Engineer: The target is a PhnA protein N-terminal proteobacterial domain-containing protein from Gammaproteobacteria, or possibly one domain of it. The site combines helical surfaces with a short loop, mixing acidic and hydrophobic side chains. The binder is a nanobody, and both chains are numbered sequentially.

Target: MSRGYDRHMERHHGLSLFGKDLVRRSGAHCELCDAQGVKLSIFEVPPVPNDPMLEHCVMICDICSEQINKPKSRDANHWRCLNGSVWSSEPAVKVLAIAMLQKIAEQESWAAELLEQVYLEPEESEWLAKVELP

Starting nanobody: QVQLQESGGGLVQAGGSLRLSCTYSGQIYSIILLGWFRQAPGKERETVATIGRRSGRTQYADAVKGRFTISRDNAKDTVYLEMNSLKPEDTAVYYCASAGIGTPSGRLTNWGQGTQVTVSS

Modelled complex:
């Protein structure tokens, strides 16, 4: 087998093993907007590690995924949910939420004010500096 | 990282005015707070004024209220300190500094090299 194929298969297997833990952790809710009763998918917070790590994974709904990945269609009103998720006890959720808050804060005064209040542990700050969102 | 560069310092007579500028570059989106700080010889560095990069909210030390104005121009990535009614006790090295996202209040993570302000009687 080629190295690319072996890594792909191992990576996919590793991510699939996290699903039960992530559902338990999230309570089957989107970890950004708290939506329930919706399809949830694993989102890996950049920079994505070579070997999948549960600590880099966040469960998010399709709406939040689209709101992250399609900046031209972003809805600041949807992202009001960041008032909750930036306080998450899960570093990956917190870092992702604050990274998204940075984008919203470019135009929204409520987001700019919230961004001045958040606190990050040193490791979380280093991680946030490396997150690149579209 | 964030780089900060001060300019506009110099010698001015008491009662005069001076405008300091600080340009910032690098990871500027991480900046939430910018400020001016000063250190006179043999004294601890002290806060002069701060401004939220996005919010524009300002705070001033009591010693400079009514005389100094901090402002920013986000289009030019520049923060200013307009100093009026200068006194000899304002003589110091003035530093520009910034705080990043998630830092505790009062913890500044990046500093400029400073610009000398000297106020003569």
């Amino acid at each position: 087998m080629s190295r690319g194929y072996d890594r792909h298969m191992e990576r996919h297997h590793g991510l699939s093993l996290f699903g039960k833990d992530l559902v338990r952790r999230s309570g089957a809710h989107c970890e950004l907007c708290d939506a329930q009763g919706v399809k949830l998918s694993i989102f890996e917070v950049p920079p994505v590690p070579n070997d999948p790590m549960l600590e880099h994974c966040v469960m998010i709904c399709d709406i939040c995924s689209e709101q992250i990945n399609k900046p031209k269609s972003r809805d600041a009103n949807h992202w009001r949910c960041l008032n909750g998720s930036v306080w998450s006890s899960e570093p990956a959720v917190k870092v992702l939420a604050i990274a998204m808050l940075q984008k919203i804060a470019e135009q929204e005064s409520w987001a700019a004010e919230l961004l001045e209040q958040v606190y990050l542990e040193p490791e979380e700050s280093e991680w946030l500096a490396k997150v690149e969102l579209p | 990282q964030v780089q900060l560069q001060e300019s506009g310092g110099g010698l001015v007579q008491a009662g005069g005015s001076l405008r300091l500028s600080c340009t910032y570059s690098g990871q500027i989106y991480s900046i939430i707070l910018l400020g001016w700080f000063r250190q006179a010889p043999g004294k601890e560095r002290e806060t002069v004024a701060t401004i939220g990069r996005r919010s524009g909210r300002t705070q001033y030390a009591d010693a400079v209220k009514g005389r100094f104005t901090i402002s920013r121009d986000n289009a030019k990535d520049t923060v200013y300190l307009e100093m009026n009614s200068l006194k000899p006790e304002d003589t110091a090295v003035y530093y520009c500094a910034s705080a990043g996202i998630g830092t505790p209040s009062g913890r500044l993570t990046n500093w400029g090299q400073g610009t000398q302000v000297t106020v003569s009687s």

Analyst: All structures and effects on binding here are computed, and none has been measured. The starting nanobody has no reliable placement on the target. Each variant is built from, and compared with, the best design so far, the incumbent.

Engineer: What does Y29N/G52K do?

Analyst: The modelled interface improves, making this the incumbent. A defined pose appears, with Asn29 in CDR1 making a backbone hydrogen bond to target Gln102. In CDR2, Lys52 supplies a positive side chain that lies against target Glu116 and forms a salt bridge. Either change could be responsible.

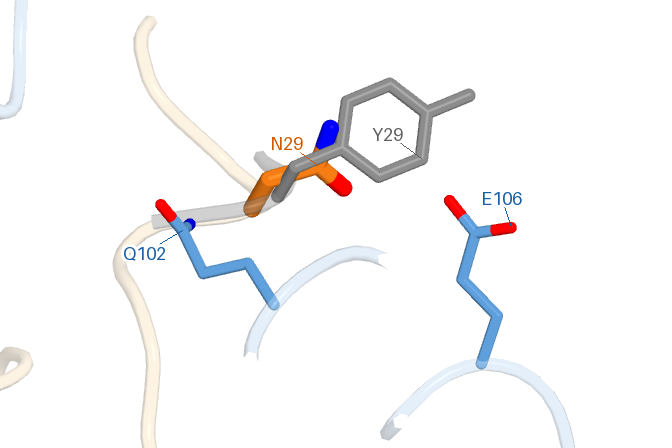
Y29N beside target Gln102 and Glu106, with the old side chain gray, the new one orange and target residues blue. Dashes in these pictures mark polar contacts in a single prediction; the text goes by what most predictions agree on, which may be fewer bonds.

Engineer: And K52S/I101V/P104A?

Analyst: Predicted affinity falls sharply, and the pose becomes uncertain. Serine cannot keep the salt bridge to target Glu116. In CDR3, valine shortens Ile101, which rests on target Gln102, Leu115 and Leu128, while the replaced Pro104 only grazes the target. The three effects cannot be separated.

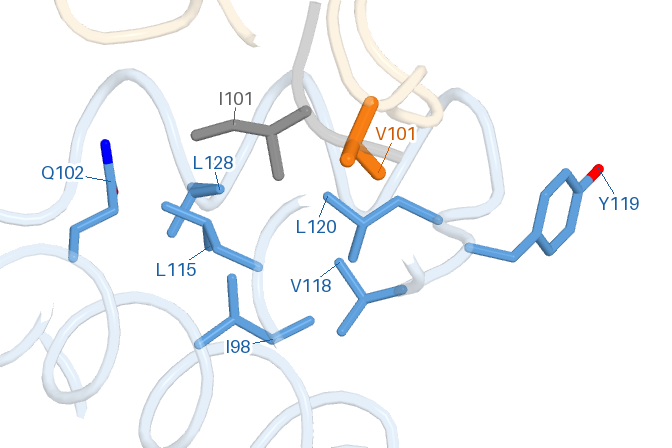
I101V laid onto the incumbent's pose, near target Gln102, Leu115 and Leu128.

Engineer: How about I32L, in CDR1?

Analyst: The modelled interface deteriorates badly. Ile32 sits against target Leu115 and Glu116, whereas leucine yields no dependable pose. The two are equal in size and similarly hydrophobic, so the fit probably depends on where the side chain branches.

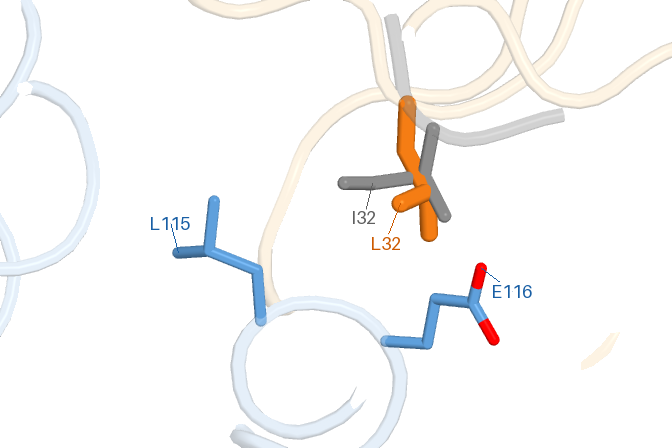
I32L with target Leu115 and Glu116.

Engineer: What comes of G100N/S105E/L108M?

Analyst: Predicted affinity rises, and all three changes carry forward. None of these CDR3 positions holds a steady target contact before or after, so the effect may be indirect. Binder Ser55 gains a hydrogen bond to target Glu116 as binder Lys52 loses its salt bridge, and binder Arg54 trades target Ala105 for Leu115.

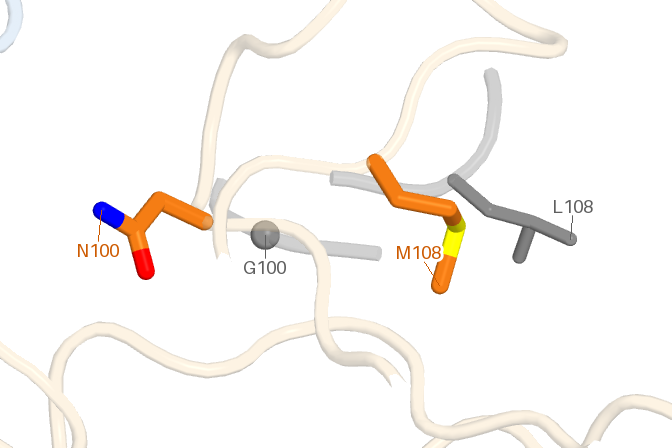
G100N and L108M, with no target residue close enough to draw.

Engineer: Staying in CDR3, what about T103D?

Analyst: Predicted affinity falls, so Thr103 stays. Neither residue touches the target consistently, leaving the result unexplained by contacts. Extra negative charge near an acidic site is one possible cause.

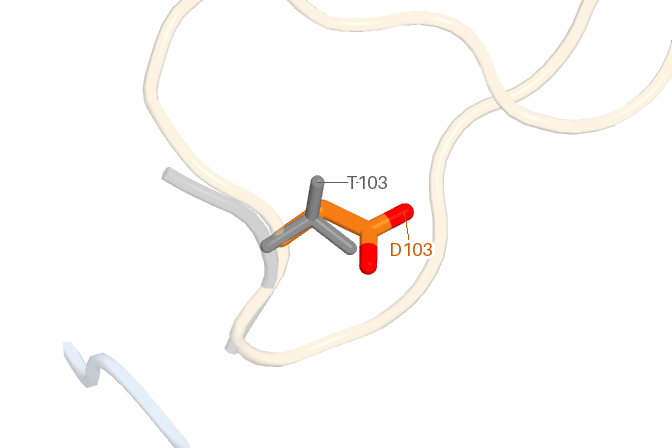
T103D, with no target residue near enough to show.

Engineer: How does K52G/I101F fare?

Analyst: The modelled interface deteriorates severely, with no convincing pose left. Glycine removes the side chain lying against target Glu116, and phenylalanine puts a rigid ring where Ile101 fits among target Gln102, Leu115 and Leu128. Lost packing, crowding or both could be at work.

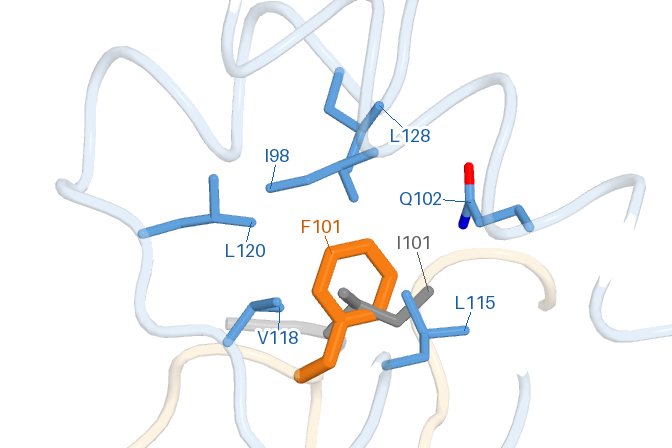
I101F among target Ile98, Gln102, Leu115 and Leu128.

Engineer: What happens with K52M/G102P?

Analyst: Predicted affinity falls, and the incumbent stands. Methionine still leans on target Glu116. Binder Gly102, however, shares a backbone hydrogen bond with target Leu120, while proline, which has no amide hydrogen, instead lies against target Leu115, Glu116 and Val118. The pose shifts, adding CDR2 backbone bonds to target Glu116 but costing binder Arg57 its salt bridge there and binder Asn29 its bond to target Gln102.

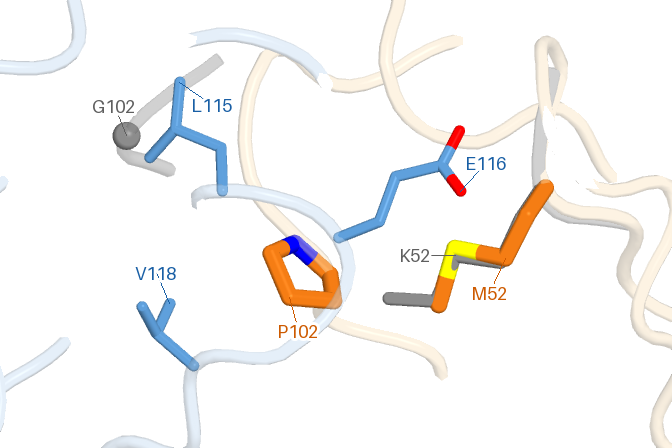
G102P and K52M near target Leu115, Glu116 and Val118, with the old binder laid onto the new pose.

Engineer: And R54L, in CDR2?

Analyst: The modelled interface improves, giving a new incumbent. Arginine contacts target Ala112 and Leu115, and leucine keeps only Ala112. A compact hydrophobic side chain plausibly suits this nonpolar patch better than a long, charged one that is costly to take out of water.

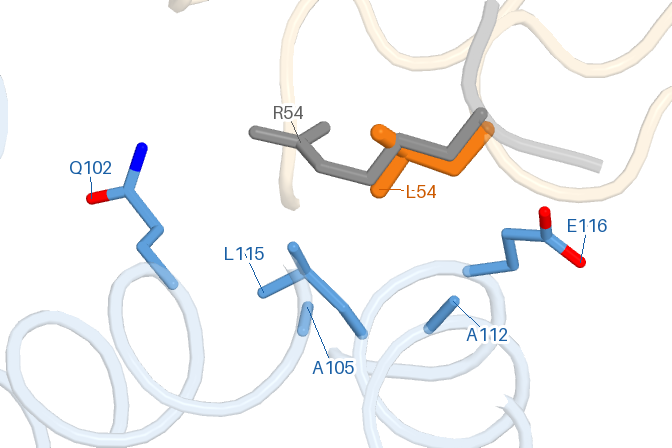
R54L near target Ala105, Ala112 and Leu115.

Engineer: What does I101Y give?

Analyst: A large fall in predicted affinity. Isoleucine's packing against target Gln102, Leu115 and Leu128 gives way to an unresolved pose. Coming alone, this change suggests that the largely hydrophobic recess cannot take a bulky ring with a polar tip.

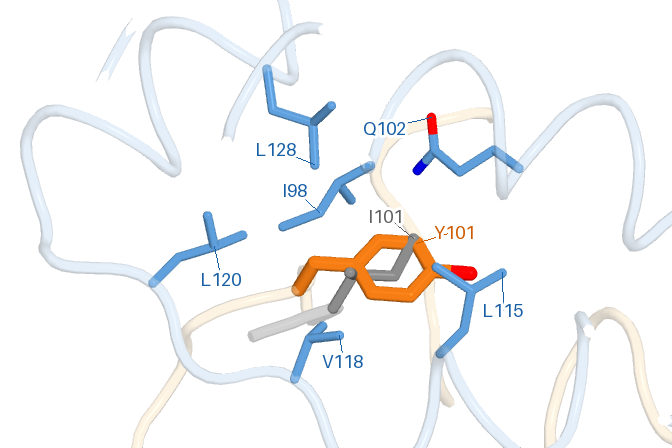
I101Y with target Gln102, Leu115, Leu120 and Leu128.

Engineer: What about I32A/R57L/G102R?

Analyst: The modelled interface deteriorates greatly, and the nanobody finds no settled position. Three contact points change together: Ile32 against target Leu115 and Glu116, Arg57 with its salt bridges to target Glu113 and Glu116, and Gly102 bonded to the backbone of target Leu120. No single change can take the blame.

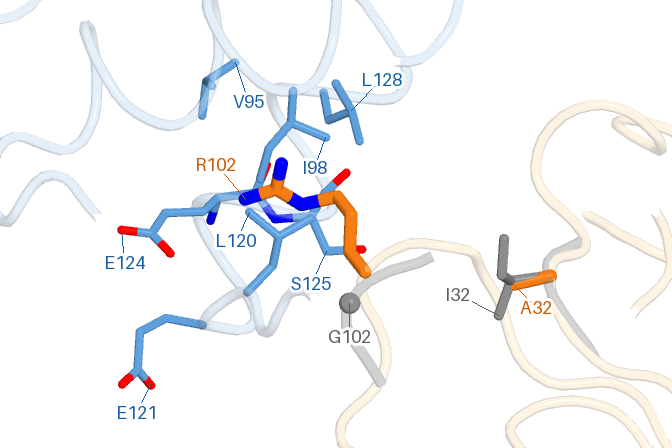
G102R and I32A laid onto the incumbent's pose, with target Leu120, Glu121, Ser125 and Leu128.

Engineer: How does L54Q compare?

Analyst: Predicted affinity falls steeply, so Leu54 remains. Leucine rests on target Ala112, while glutamine merely brushes target Ala105, Ala112 and Leu115. Since leucine also outperforms arginine, this position appears to favor a nonpolar side chain.

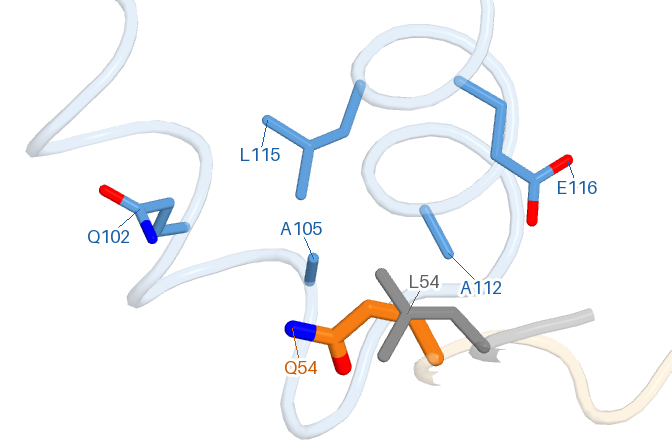
L54Q beside target Ala105, Ala112 and Leu115.

Engineer: And I101V/G102Y?

Analyst: The modelled interface deteriorates markedly. Val101 only skims target Gln102, Leu120 and Leu128, and Tyr102 exchanges glycine's backbone bond to target Leu120 for glancing contacts. The shifted pose gains some contacts elsewhere, but binder Ser55 loses its hydrogen bond to target Glu116 and binder Arg57 loses its salt bridges. The ring may be displacing the loop, though its effect is not isolated.

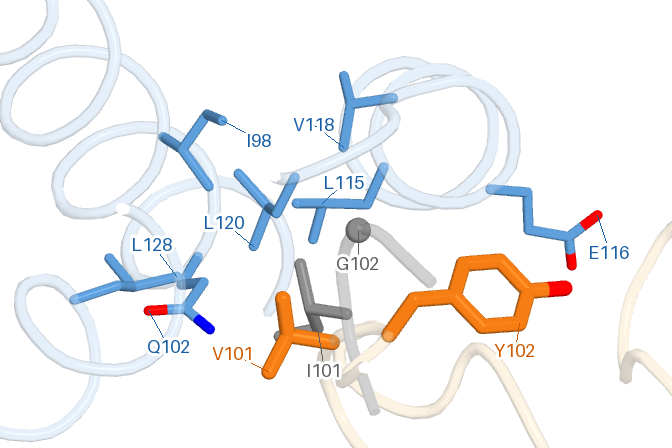
I101V and G102Y near target Gln102, Glu116, Leu120 and Leu128.

Engineer: What does G102I do alone?

Analyst: Predicted affinity rises, and this variant becomes the incumbent. Ile102 gives up the backbone bond to target Leu120 and settles against target Glu116. As the pose moves, binder Lys52 bonds to that glutamate's backbone, and binder Asn29 and Ile32 reach target Glu106 and Ala112, respectively. Binder Ile101 leaves target Gln102, and binder Arg57 again loses its salt bridges, so those seem dispensable. A branched aliphatic side chain may fit here better than proline, arginine or tyrosine, although each of those comes with other changes.

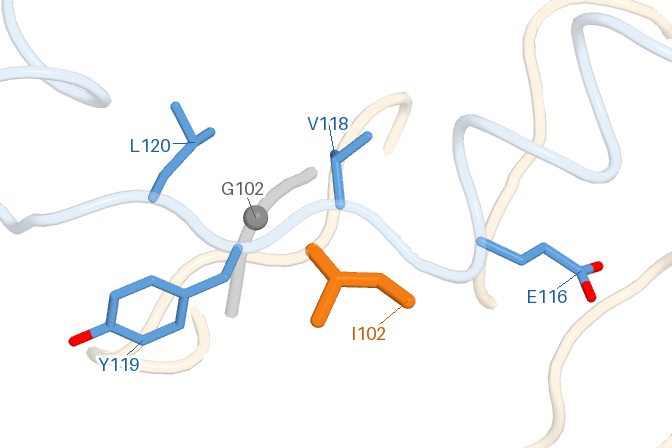
G102I with target Glu116, Val118, Tyr119 and Leu120.

Engineer: What is the effect of I32W?

Analyst: The modelled interface deteriorates drastically. Ile32 nestles against target Ala112, Leu115 and Glu116, and tryptophan leaves no trustworthy pose. Its double ring is probably too large for the space against this helix.

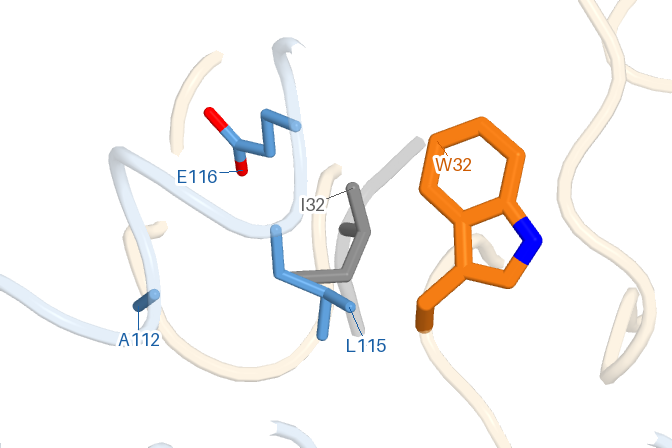
I32W facing target Ala112, Leu115 and Glu116.

Engineer: How about N100S/I101V?

Analyst: Predicted affinity is essentially unchanged, and the incumbent stays. Ser100 hydrogen-bonds to target Gln102, as the backbone of Asn100 now does. Val101 keeps target Leu128 but loses isoleucine's contact with target Leu120. Valine thus looks tolerable in this setting.

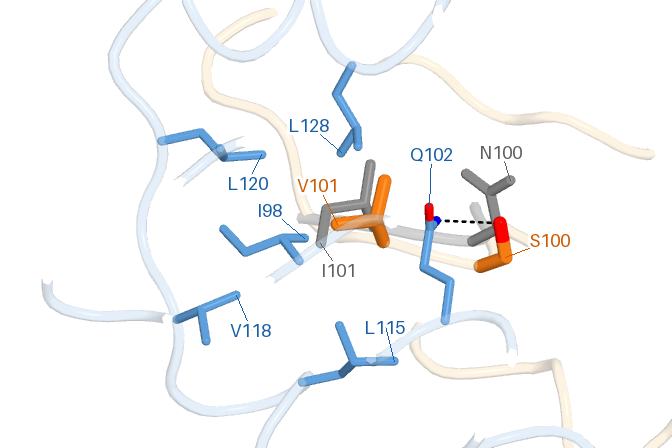
I101V and N100S near target Gln102, Leu120 and Leu128.

Engineer: And I101V/P104L?

Analyst: The modelled interface improves, and both changes are kept. Val101 retains isoleucine's contacts with target Leu120 and Leu128. Where Pro104 rests on target Leu120 and Pro122, Leu104 lies along target Tyr119 and Glu121 and bonds backbone to backbone with Leu120. Binder Ile102 gains a similar bond, and both it and binder Lys52 engage target Tyr119, though binder Arg107 loses a bond to the backbone of target Ser125. Replacing proline frees a backbone amide, which may help CDR3 pair with the target loop, but the effect of P104L is not isolated.

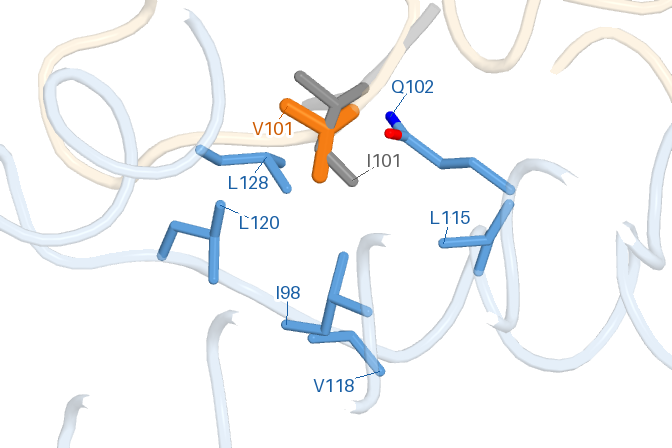
I101V among target Ile98, Leu120 and Leu128.

Engineer: What about I32Y?

Analyst: Predicted affinity falls heavily. Isoleucine fits against target Leu115 and Glu116, but tyrosine, like leucine and tryptophan, leaves the pose unclear, pointing to a strict shape requirement.

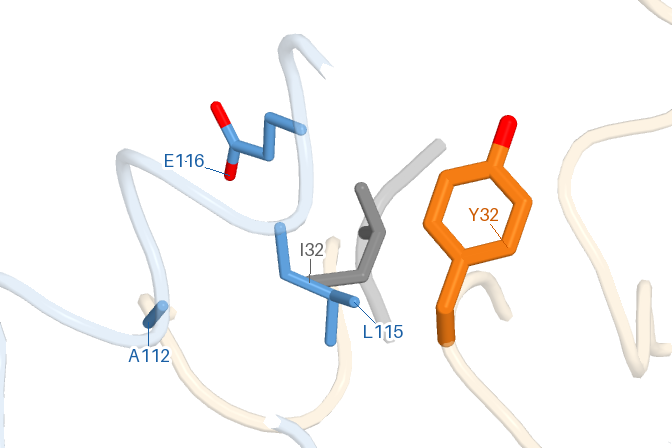
I32Y beside target Ala112, Leu115 and Glu116.

Engineer: Which design is best overall?

Analyst: The one carrying Y29N/G52K/R54L/G100N/I101V/G102I/P104L/S105E/L108M. Its interface is confidently modelled, and its predicted affinity is far above the start's.

Final nanobody: QVQLQESGGGLVQAGGSLRLSCTYSGQINSIILLGWFRQAPGKERETVATIKRLSGRTQYADAVKGRFTISRDNAKDTVYLEMNSLKPEDTAVYYCASANVITLEGRMTNWGQGTQVTVSS

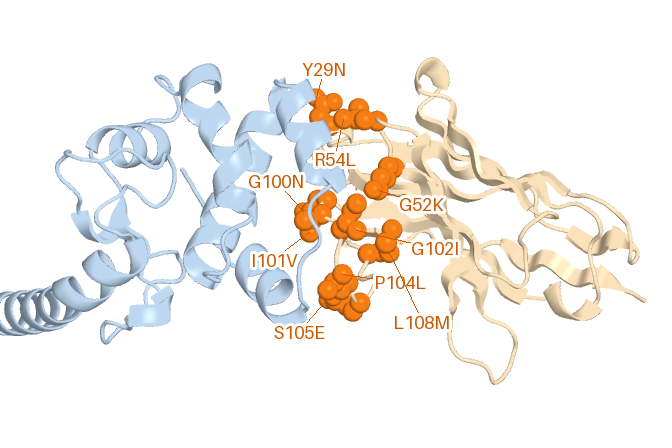
The final complex, with the target pale blue, the binder pale orange and side chains that differ from the start as orange spheres.

Engineer: What does this target want from a binder?

Analyst: The predictions favor two grips. Around target Ala112, Leu115 and Glu116, they favor isoleucine at binder position 32, nonpolar leucine at 54, and hydrogen bonds to target Glu116 from binder Lys52, Ser55 and the CDR2 backbone. From target Tyr119 to Leu128, they favor aliphatic side chains at binder positions 101, 102 and 104, with backbone pairing to target Leu120 and a salt bridge from binder Arg107 to target Glu126. They argue against aromatic rings at binder positions 32 and 101, even leucine at 32, glutamine or arginine at 54, and aspartate at 103.